A phenylalanine on a helix near the C-terminus is the only aromatic residue at this site on the target, a BLUF domain-containing protein from Sphingobacteriaceae. It belongs to a patch of leucines and isoleucines, drawn from the helix and nearby strands and bordered by asparagines and aspartates. The binder is a nanobody, numbered sequentially rather than by an antibody scheme. All structures and binding effects described here come from computation, not experiment.

Target: MNNLFALVYLSNATTAFSEEELKDILTVSRSNNSQERVSGVLIYCDGNILQVLEGSKESVYKTYDKIKKDPRHTDLIILQSRDISERNFEDWSMGFRASTKSEFEELEGYLDLRKQVENNRDDSMNQVKTLLVDFINNNR

Starting nanobody: QVQLVESGGGLVQAGGSLRLSCAASGFTSTFKIYAWYRQAPGKEREWVAAIISSNDDPKYADSVKGRFTISRDNAKNTVYLQMNSLKPEDTAVYYCYVYAKRQYWGQGTQVTVSA

Folding the sequences together gives this model.
Amino acid sequence: MNNLFALVYLSNATTAFSEEELKDILTVSRSNNSQERVSGVLIYCDGNILQVLEGSKESVYKTYDKIKKDPRHTDLIILQSRDISERNFEDWSMGFRASTKSEFEELEGYLDLRKQVENNRDDSMNQVKTLLVDFINNNR
Amino acid sequence: QVQLVESGGGLVQAGGSLRLSCAASGFTSTFKIYAWYRQAPGKEREWVAAIISSNDDPKYADSVKGRFTISRDNAKNTVYLQMNSLKPEDTAVYYCYVYAKRQYWGQGTQVTVSA
């Protein structure tokens, strides 16, 4: 029996995030999501936010309810909400482009979107991974 | 330049149906996320339905599941919202939304559902 759940949403930052805000979001959210056994990825590009949350359905919706109340973004759209048989992500990570790369290379959970130009999409990718790849490719 | 034009709103009795249309033009991206939002007087704008151009896998807010259907006509670059079994609480201004590298919003179309 498998009770893993994935939720994917899109939202818009109410104001563009500074790199210091992105660093704070990464470090705080990664810690909080680990405590709730929520894995996934948040991609931030030009004020656009796509997030994948994975975990128990209870934990994912608990986390999403907190996210909905966060005034730093608005206009949330659920793009996927479904049971999954296995996690796509072992932990929670955050992807964005940083102007000063050296400040972020050593941050745990940072994904450099410039290094994500490689298309990892293949025919065996599930719907969650496919959506993530399509979003990243359209936001380069 | 990008333009979104909604149509199909109006006054309808509870239990009735309406079909909203959104003509979407000027987009260069092939990856698009189409959505409908609505805003009732004095309330925050809320998401209603979404569909992604790449996989046609529609998603709905719980309040409209089973009653509303989002769809696309690729040839016309148009997205639709079929609204059935309408309730007075569905009364709102409905906005077409397209994400294509950035978010684009229509001007809105009024839907009023009378008892």
């Amino acid at each position: 029996m498998n009770n893993l759940f994935a939720l994917v949403y899109l939202s818009n930052a109410t104001t563009a995030f500074s790199e210091e805000e992105l660093k704070d979001i990464l470090t705080v959210s990664r810690s909080n999501n680990s405590q709730e056994r929520v894995s996934g990825v948040l991609i931030y590009c030009d004020g656009n936010i796509l997030q994948v949350l994975e975990g128990s359905k209870e934990s994912v919706y608990k986390t999403y309810d907190k996210i909905k109340k966060d005034p730093r973004h608005t206009d949330l759209i659920i793009l996927q909400s479904r049971d999954i048989s296995e996690r796509n992500f072992e932990d929670w990570s955050m992807g964005f482009r940083a102007s000063t790369k050296s400040e972020f290379e050593e941050l745990e959970g940072y994904l450099d979107l410039r290094k994500q130009v490689e298309n990892n999409r293949d025919d065996s990718m599930n719907q969650v991974k496919t959506l993530l790849v399509d979003f990243i490719n359209n936001n380069r | 330049q990008v333009q979104l034009v909604e149509s199909g709103g109006g006054l309808v009795q509870a239990g009735g149906s309406l079909r909203l249309s959104c003509a979407a033009s000027g987009f260069t991206s092939t990856f698009k996320i189409y959505a409908w939002y609505r805003q009732a007087p004095g309330k925050e704008r809320e998401w209603v339905a979404a569909i992604i151009s790449s996989n046609d896998d529609p998603k709905y807010a719980d309040s409209v599941k089973g009653r509303f259907t989002i769809s696309r006509d690729n040839a016309k670059n148009t997205v639709y919202l079929q609204m059935n079994s309408l309730k007075p609480e569905d009364t709102a201004v409905y906005y077409c939304y397209v994400y294509a590298k950035r978010q684009y919003w229509g001007q809105g179309t009024q839907v009023t559902v009378s008892a």

The starting design is the first lead. Its CDR1 residue F31 rests on the target helix, while Y99 in CDR3 reaches target F135 and L10. Framework residues Y37, R45, W47 and W105 gather around target D75 and I77. Every substitution is in the nanobody, and each mutant is built from and compared with the current lead.

## Mutant 1

With D57N and K59R, predicted binding is essentially unchanged, and the lead stands. Residue 57 only grazes the target in either form. K59 lies against target L79 and Q80, whereas arginine hydrogen-bonds to Q80 but leaves L79, apparently an even trade.

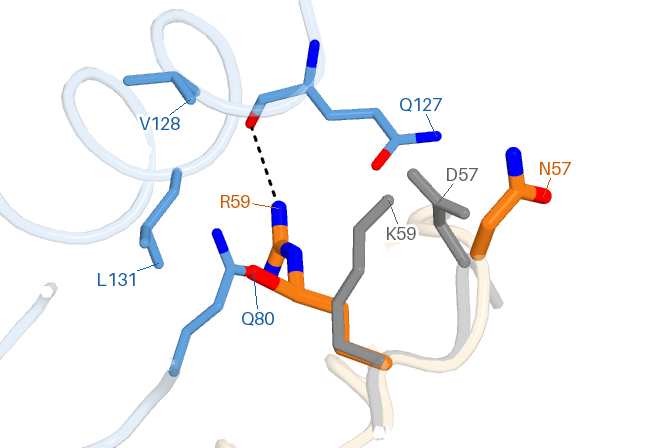
K59R and D57N near target Q80 and Q127, with the old binder laid onto the new pose, old side chains gray, new ones orange and target residues blue. Only one of the repeated predictions is pictured each time, with dashes for its possible hydrogen bonds; a bond that most other predictions lack is treated as absent in the text.

## Mutant 2

F31Y, I52S and Y99L reduce predicted binding, and no reliable pose emerges. F31 and I52 had both covered target L131, while Y99 had touched F135 and hydrogen-bonded to N48 and N139. Added polarity near L131 or the missing ring at 99 could be responsible.

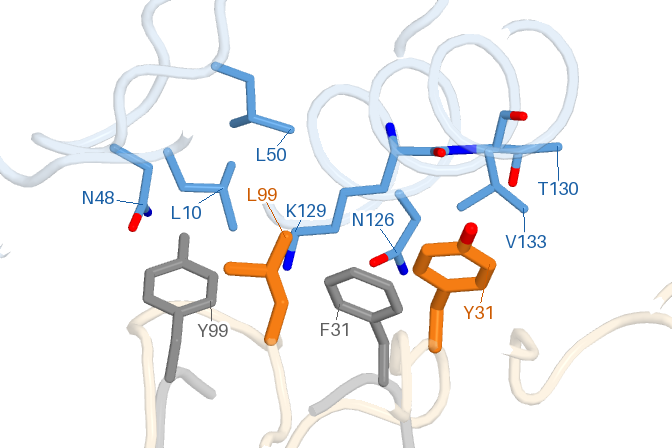
F31Y and Y99L with target L10, N48, L50 and K129.

## Mutant 3

The pair F31I and I52V is disfavored by the calculation. Both side chains stay hydrophobic but shrink, which may leave target L131 poorly covered. The pose is too uncertain to confirm this.

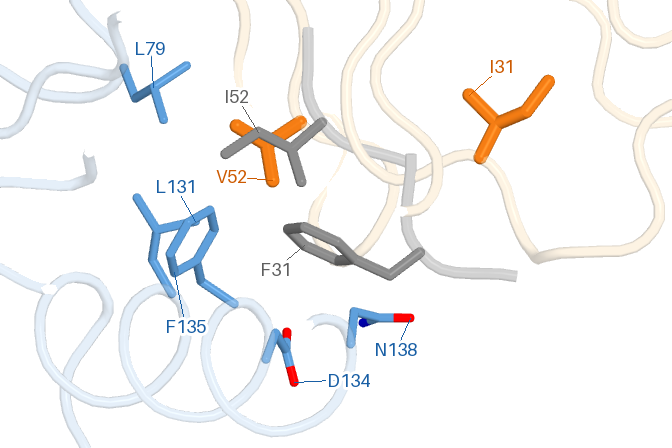
F31I and I52V laid onto the earlier pose, beside target L131, D134, F135 and N138.

## Mutant 4

Predicted affinity decreases with A35N and Y99T, and the placement is again uncertain. A35 had only brushed target I77, a nonpolar neighbor for an amide. Threonine keeps a hydroxyl at 99 but lacks tyrosine's reach toward target L10 and F135.

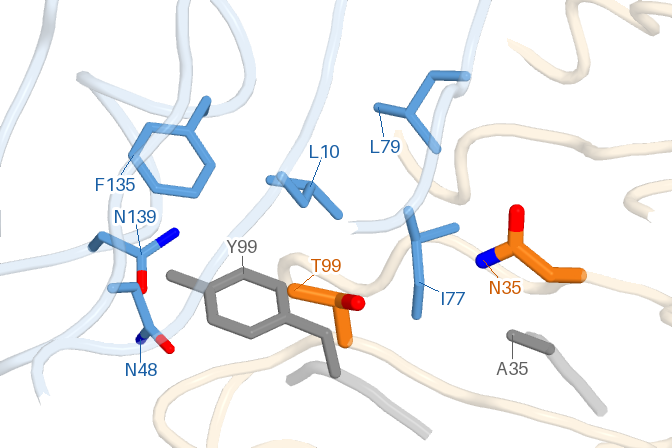
Y99T and A35N with target L10, N48, I77 and F135.

## Mutant 5

I52V, A100S and K101R improve the modelled interface, and all three are carried forward. Valine still contacts target L131, and S100 comes just within reach of N138. R101 keeps its backbone hydrogen bond to target N48, adds one to the backbone of N138 and lies against that residue. The longer, forked side chain plausibly helps, though it is not tested alone.

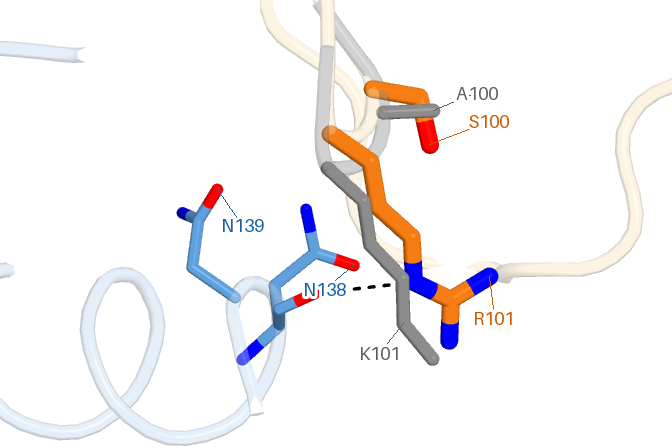
K101R and A100S beside target N138 and N139.

## Mutant 6

Y97V, Y99S and R101Q leave predicted binding about the same, so the current lead stays. Residue 97 draws away from target I77, 99 retains only a slight touch on L10, and 101 gives up N138. Framework Y37 also loses its bond to target D75. New hydrogen bonds, from the S100 backbone to target N138 and from Q103 to target N12, may compensate.

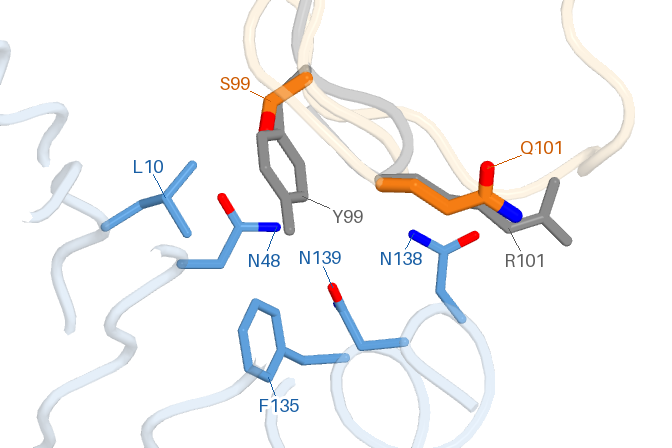
Y99S and R101Q with target L10, N48, F135 and N138.

## Mutant 7

A nanobody carrying F31R and Y97N is expected to be a much weaker binder, and it has no dependable pose. F31 had spanned target L131, D134, F135 and N138, and Y97 had rested on I77. Charged and polar groups probably cover these surfaces poorly, even with D134 available to pair with arginine.

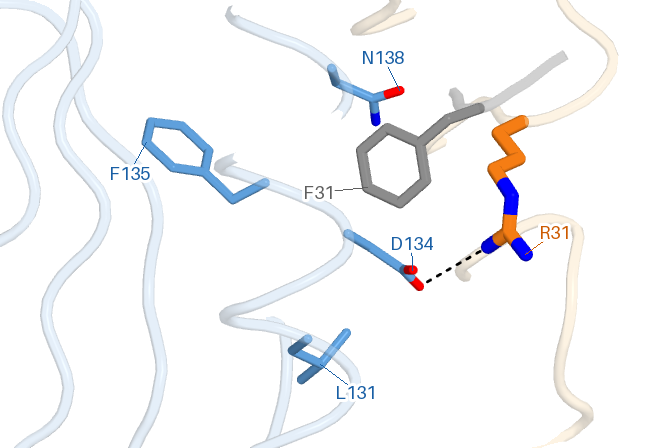
F31R with target L131, D134, F135 and N138.

## Mutant 8

The modelled interface deteriorates with S29T and Y99G. Threonine preserves serine's hydrogen bond to target N138 and adds packing, but glycine abandons all of tyrosine's contacts. V52 leaves target L131, and R101 leaves N138. S100 and Q103 gain hydrogen bonds, much as in mutant 6, yet here they seem insufficient.

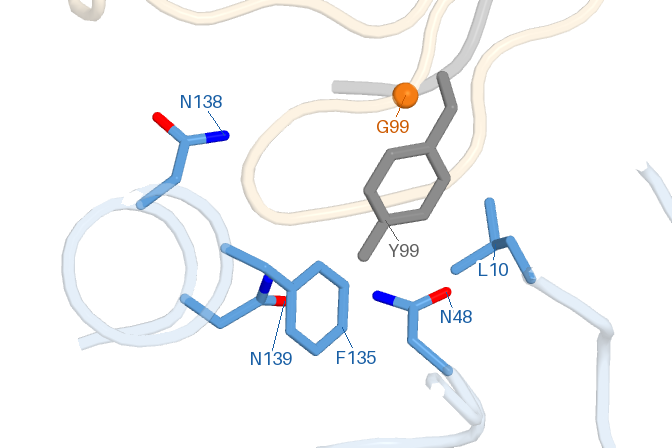
Y99G with target L10, N48, F135 and N139.

## Mutant 9

F31L with A50S makes little difference to predicted affinity and is not retained. The pose shifts: L31 meets target N137 and N138, while nanobody I33 takes over L131. S50, whose predecessor only skimmed the strand, hydrogen-bonds to the backbone of target L79. Y37 and W47 also bond to that strand's backbone, perhaps offsetting the lost Y37 and R45 bonds to target D75.

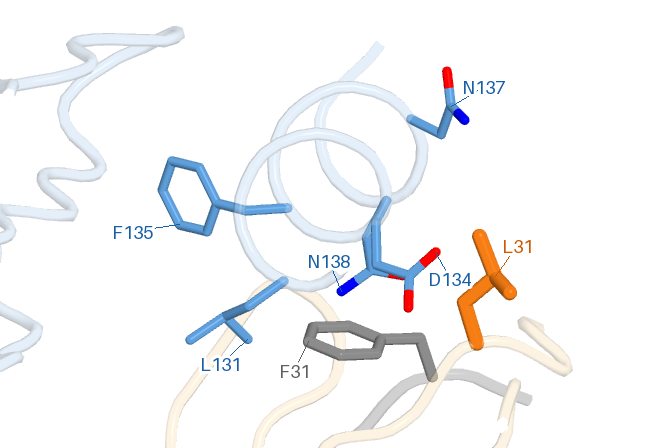
F31L with target L131, F135, N137 and N138.

## Mutant 10

Predicted binding is sharply reduced by S29I and F31I, with no trustworthy pose. Isoleucine cannot reproduce the side-chain hydrogen bond from S29 to target N138. F31I has now appeared in two disfavored mutants, suggesting that its branched shape fits the helix less well than a flat ring.

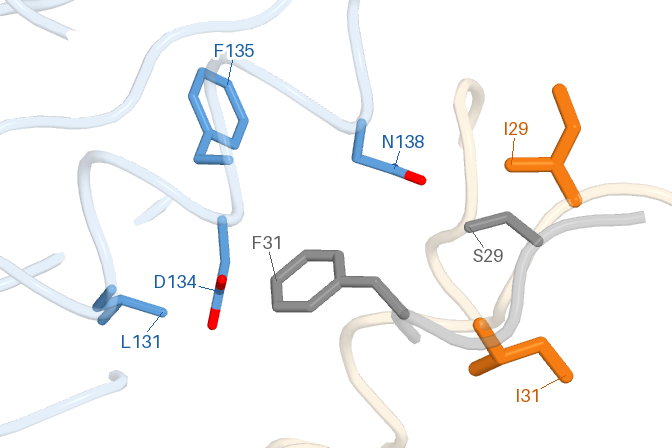
F31I and S29I laid onto the earlier pose, beside target L131, D134 and N138.

## Mutant 11

The calculation strongly disfavors Y99Q with R101H and cannot place the nanobody with confidence. Glutamine offers less nonpolar surface to target L10 and F135 than tyrosine, and histidine may be too short to replace arginine at N138.

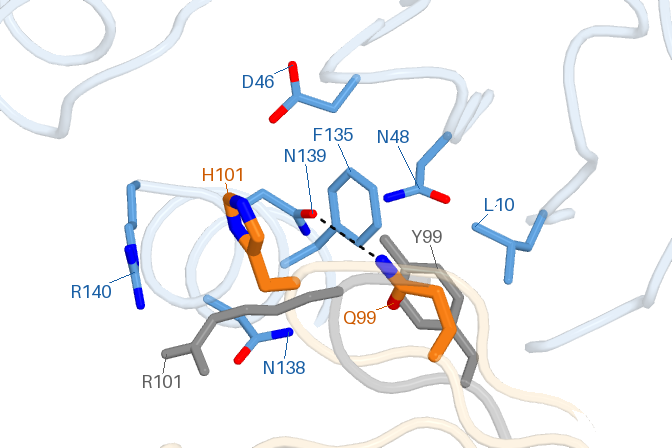
Y99Q and R101H with target L10, N48, F135 and N138.

## Mutant 12

K59F and R101Y lower predicted affinity. F59 keeps contact with target Q80 but loses L79. Y101 retains the backbone bond to target N48 and lies against N139 instead of bonding to N138, while V52 parts from L131. Rings seem to add little at these polar edges.

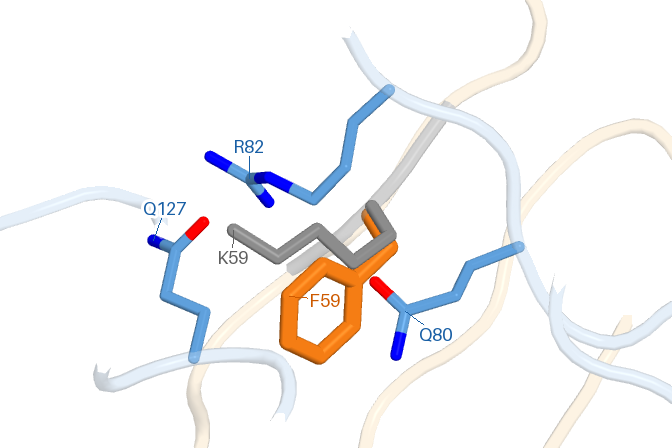
K59F near target Q80, R82 and Q127, with the old binder laid onto the new pose.

## Mutant 13

Predicted binding is improved by R102Y and Q103S, and this mutant becomes the current lead. Residue 102 only grazes target N48 before and after. Where Q103 simply lay against target N12, the shorter serine hydrogen-bonds to both N12 and N48. That is a plausible source of the gain, which comes despite R101 losing target N138.

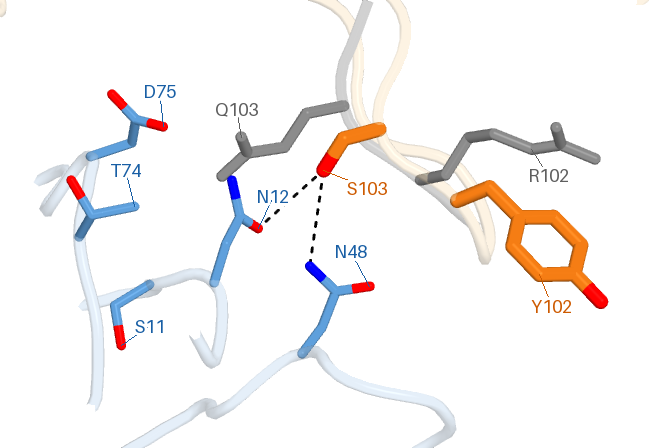
Q103S and R102Y with target N12, N48 and D75.

## Mutant 14

With S29G and N55D, the modelled interface deteriorates severely. Residue 55 advances from a glancing contact to a hydrogen bond with target Q80, and A50 meets I77. However, glycine loses the bond to target N138, and F31 comes away from L131, D134 and N138. A more flexible CDR1 may be less able to hold its ring in place.

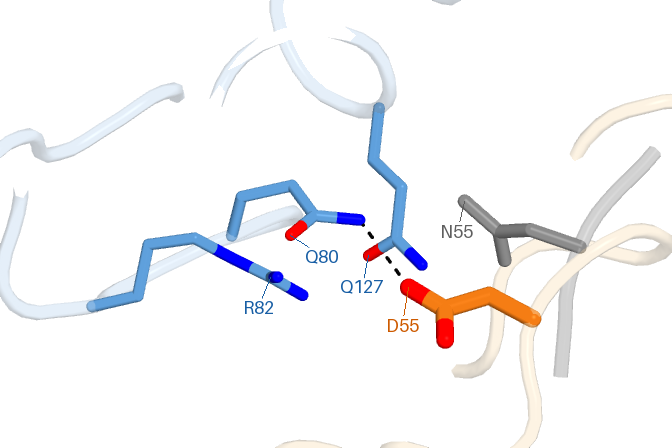
N55D near target Q80, R82 and Q127.

## Mutant 15

A50L and S103K cause a large decrease in predicted affinity. L50 settles against target I77, and Y99 regains a bond to N48. K103, however, exchanges serine's bonds to target N12 and N48 for a salt bridge with D75, while Y37 and R45 lose their hold on that aspartate. The new ion pair appears to displace existing interactions.

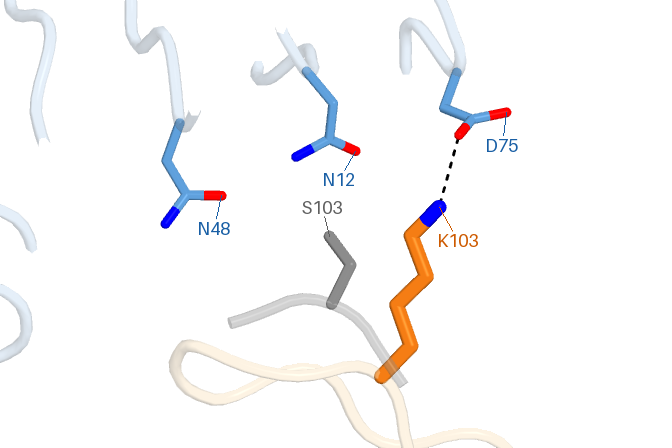
S103K with target N12, N48 and D75.

## Mutant 16

The combination K32G, S54T and Y102R is expected to bind more weakly. Residue 32 has no stable target contact in either form, and 102 stays peripheral. T54 loses serine's hydrogen bond to target D134, although R101 recovers its bond to N138. The contacts only partly explain the decline.

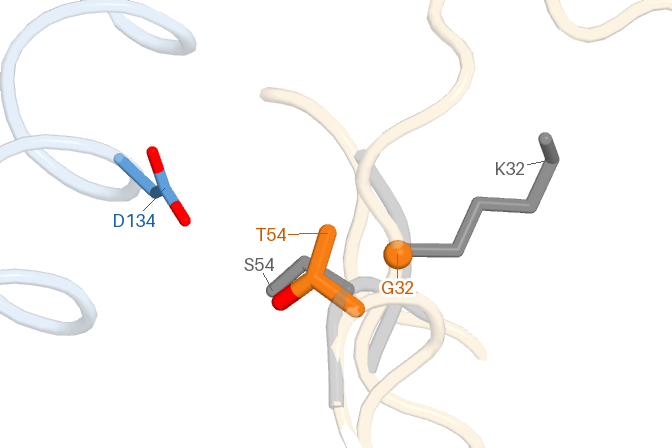
S54T and K32G with target D134.

## Mutant 17

I33F, Y97V and Y99S greatly reduce predicted binding and leave the pose unresolved. The original side chains had covered target L79, I77, L10 and F135. Because Y97V and Y99S were tolerated in mutant 6, crowding by F33 near target L79 is a suspect, though the two mutants also differ in CDR3.

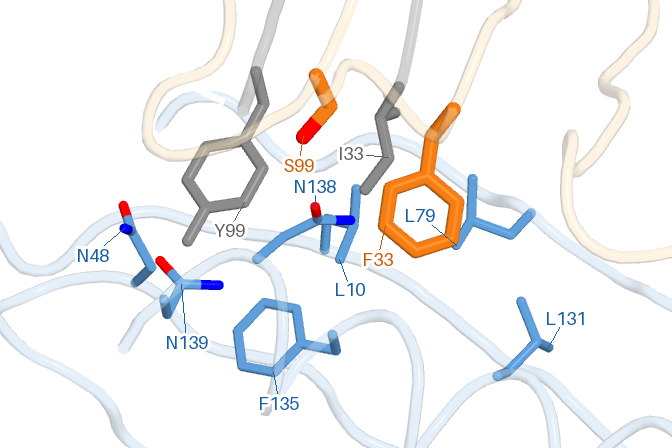
I33F and Y99S with target L10, L79, L131 and F135.

## Mutant 18

S29E with Y99W is favored by the calculation, and both substitutions are kept. Tryptophan retains tyrosine's packing on target L10, N48 and F135, extends it to N138 and N139, and hydrogen-bonds to N48 instead of N139. E29 lies against target N138 without serine's bond, but the backbones of F31 and S100 now bond to that asparagine, and A35 meets I77. A broad ring with a polar NH seems suited to this amide-bordered patch, though its effect cannot be separated from that of E29.

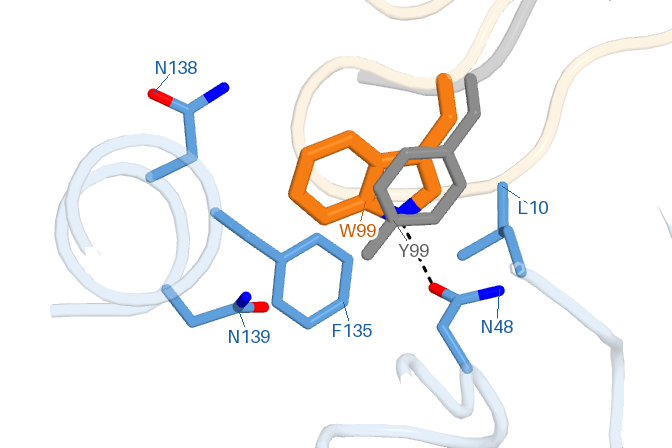
Y99W with target L10, N48, F135, N138 and N139.

## What the target asks of a binder

Mutant 18 is the best design overall. It carries S29E, I52V, Y99W, A100S, K101R, R102Y and Q103S, has a confidently modelled interface and is expected to be a far stronger binder than the start.

Final nanobody: QVQLVESGGGLVQAGGSLRLSCAASGFTETFKIYAWYRQAPGKEREWVAAIVSSNDDPKYADSVKGRFTISRDNAKNTVYLQMNSLKPEDTAVYYCYVWSRYSYWGQGTQVTVSA

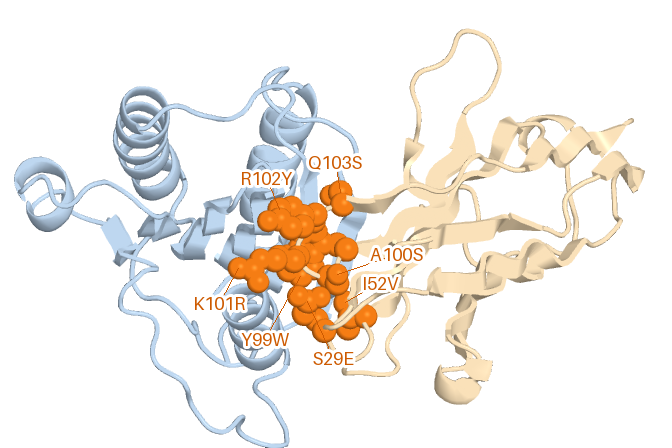
The final complex, with the target pale blue, the binder pale orange and side chains that differ from the start as orange spheres.

The predictions favor a large aromatic at nanobody position 99, against target L10 and F135, and phenylalanine at 31, against target L131 and the helix. Serine at 99 and leucine at 31 each break even once, with other substitutions and rearranged contacts. Nonpolar surface from I33, A35 and W47 covers target I77 to L79.

Around this core, the favored designs satisfy the target's polar groups. A short hydroxyl side chain at 103 serves target N12 and N48, the backbones of 31 and 100 bond to target N138, and framework Y37 and R45 hold target D75.

The patterns to avoid, all seen in combination with other changes, are isoleucine, tyrosine or arginine at 31, glycine or isoleucine at 29, added bulk at 33, most non-aromatic residues at 99, and a lysine at 103 that competes for target D75. A new hydrogen bond or salt bridge brings no predicted benefit here when the established contacts on the helix or at D75 are lost with it.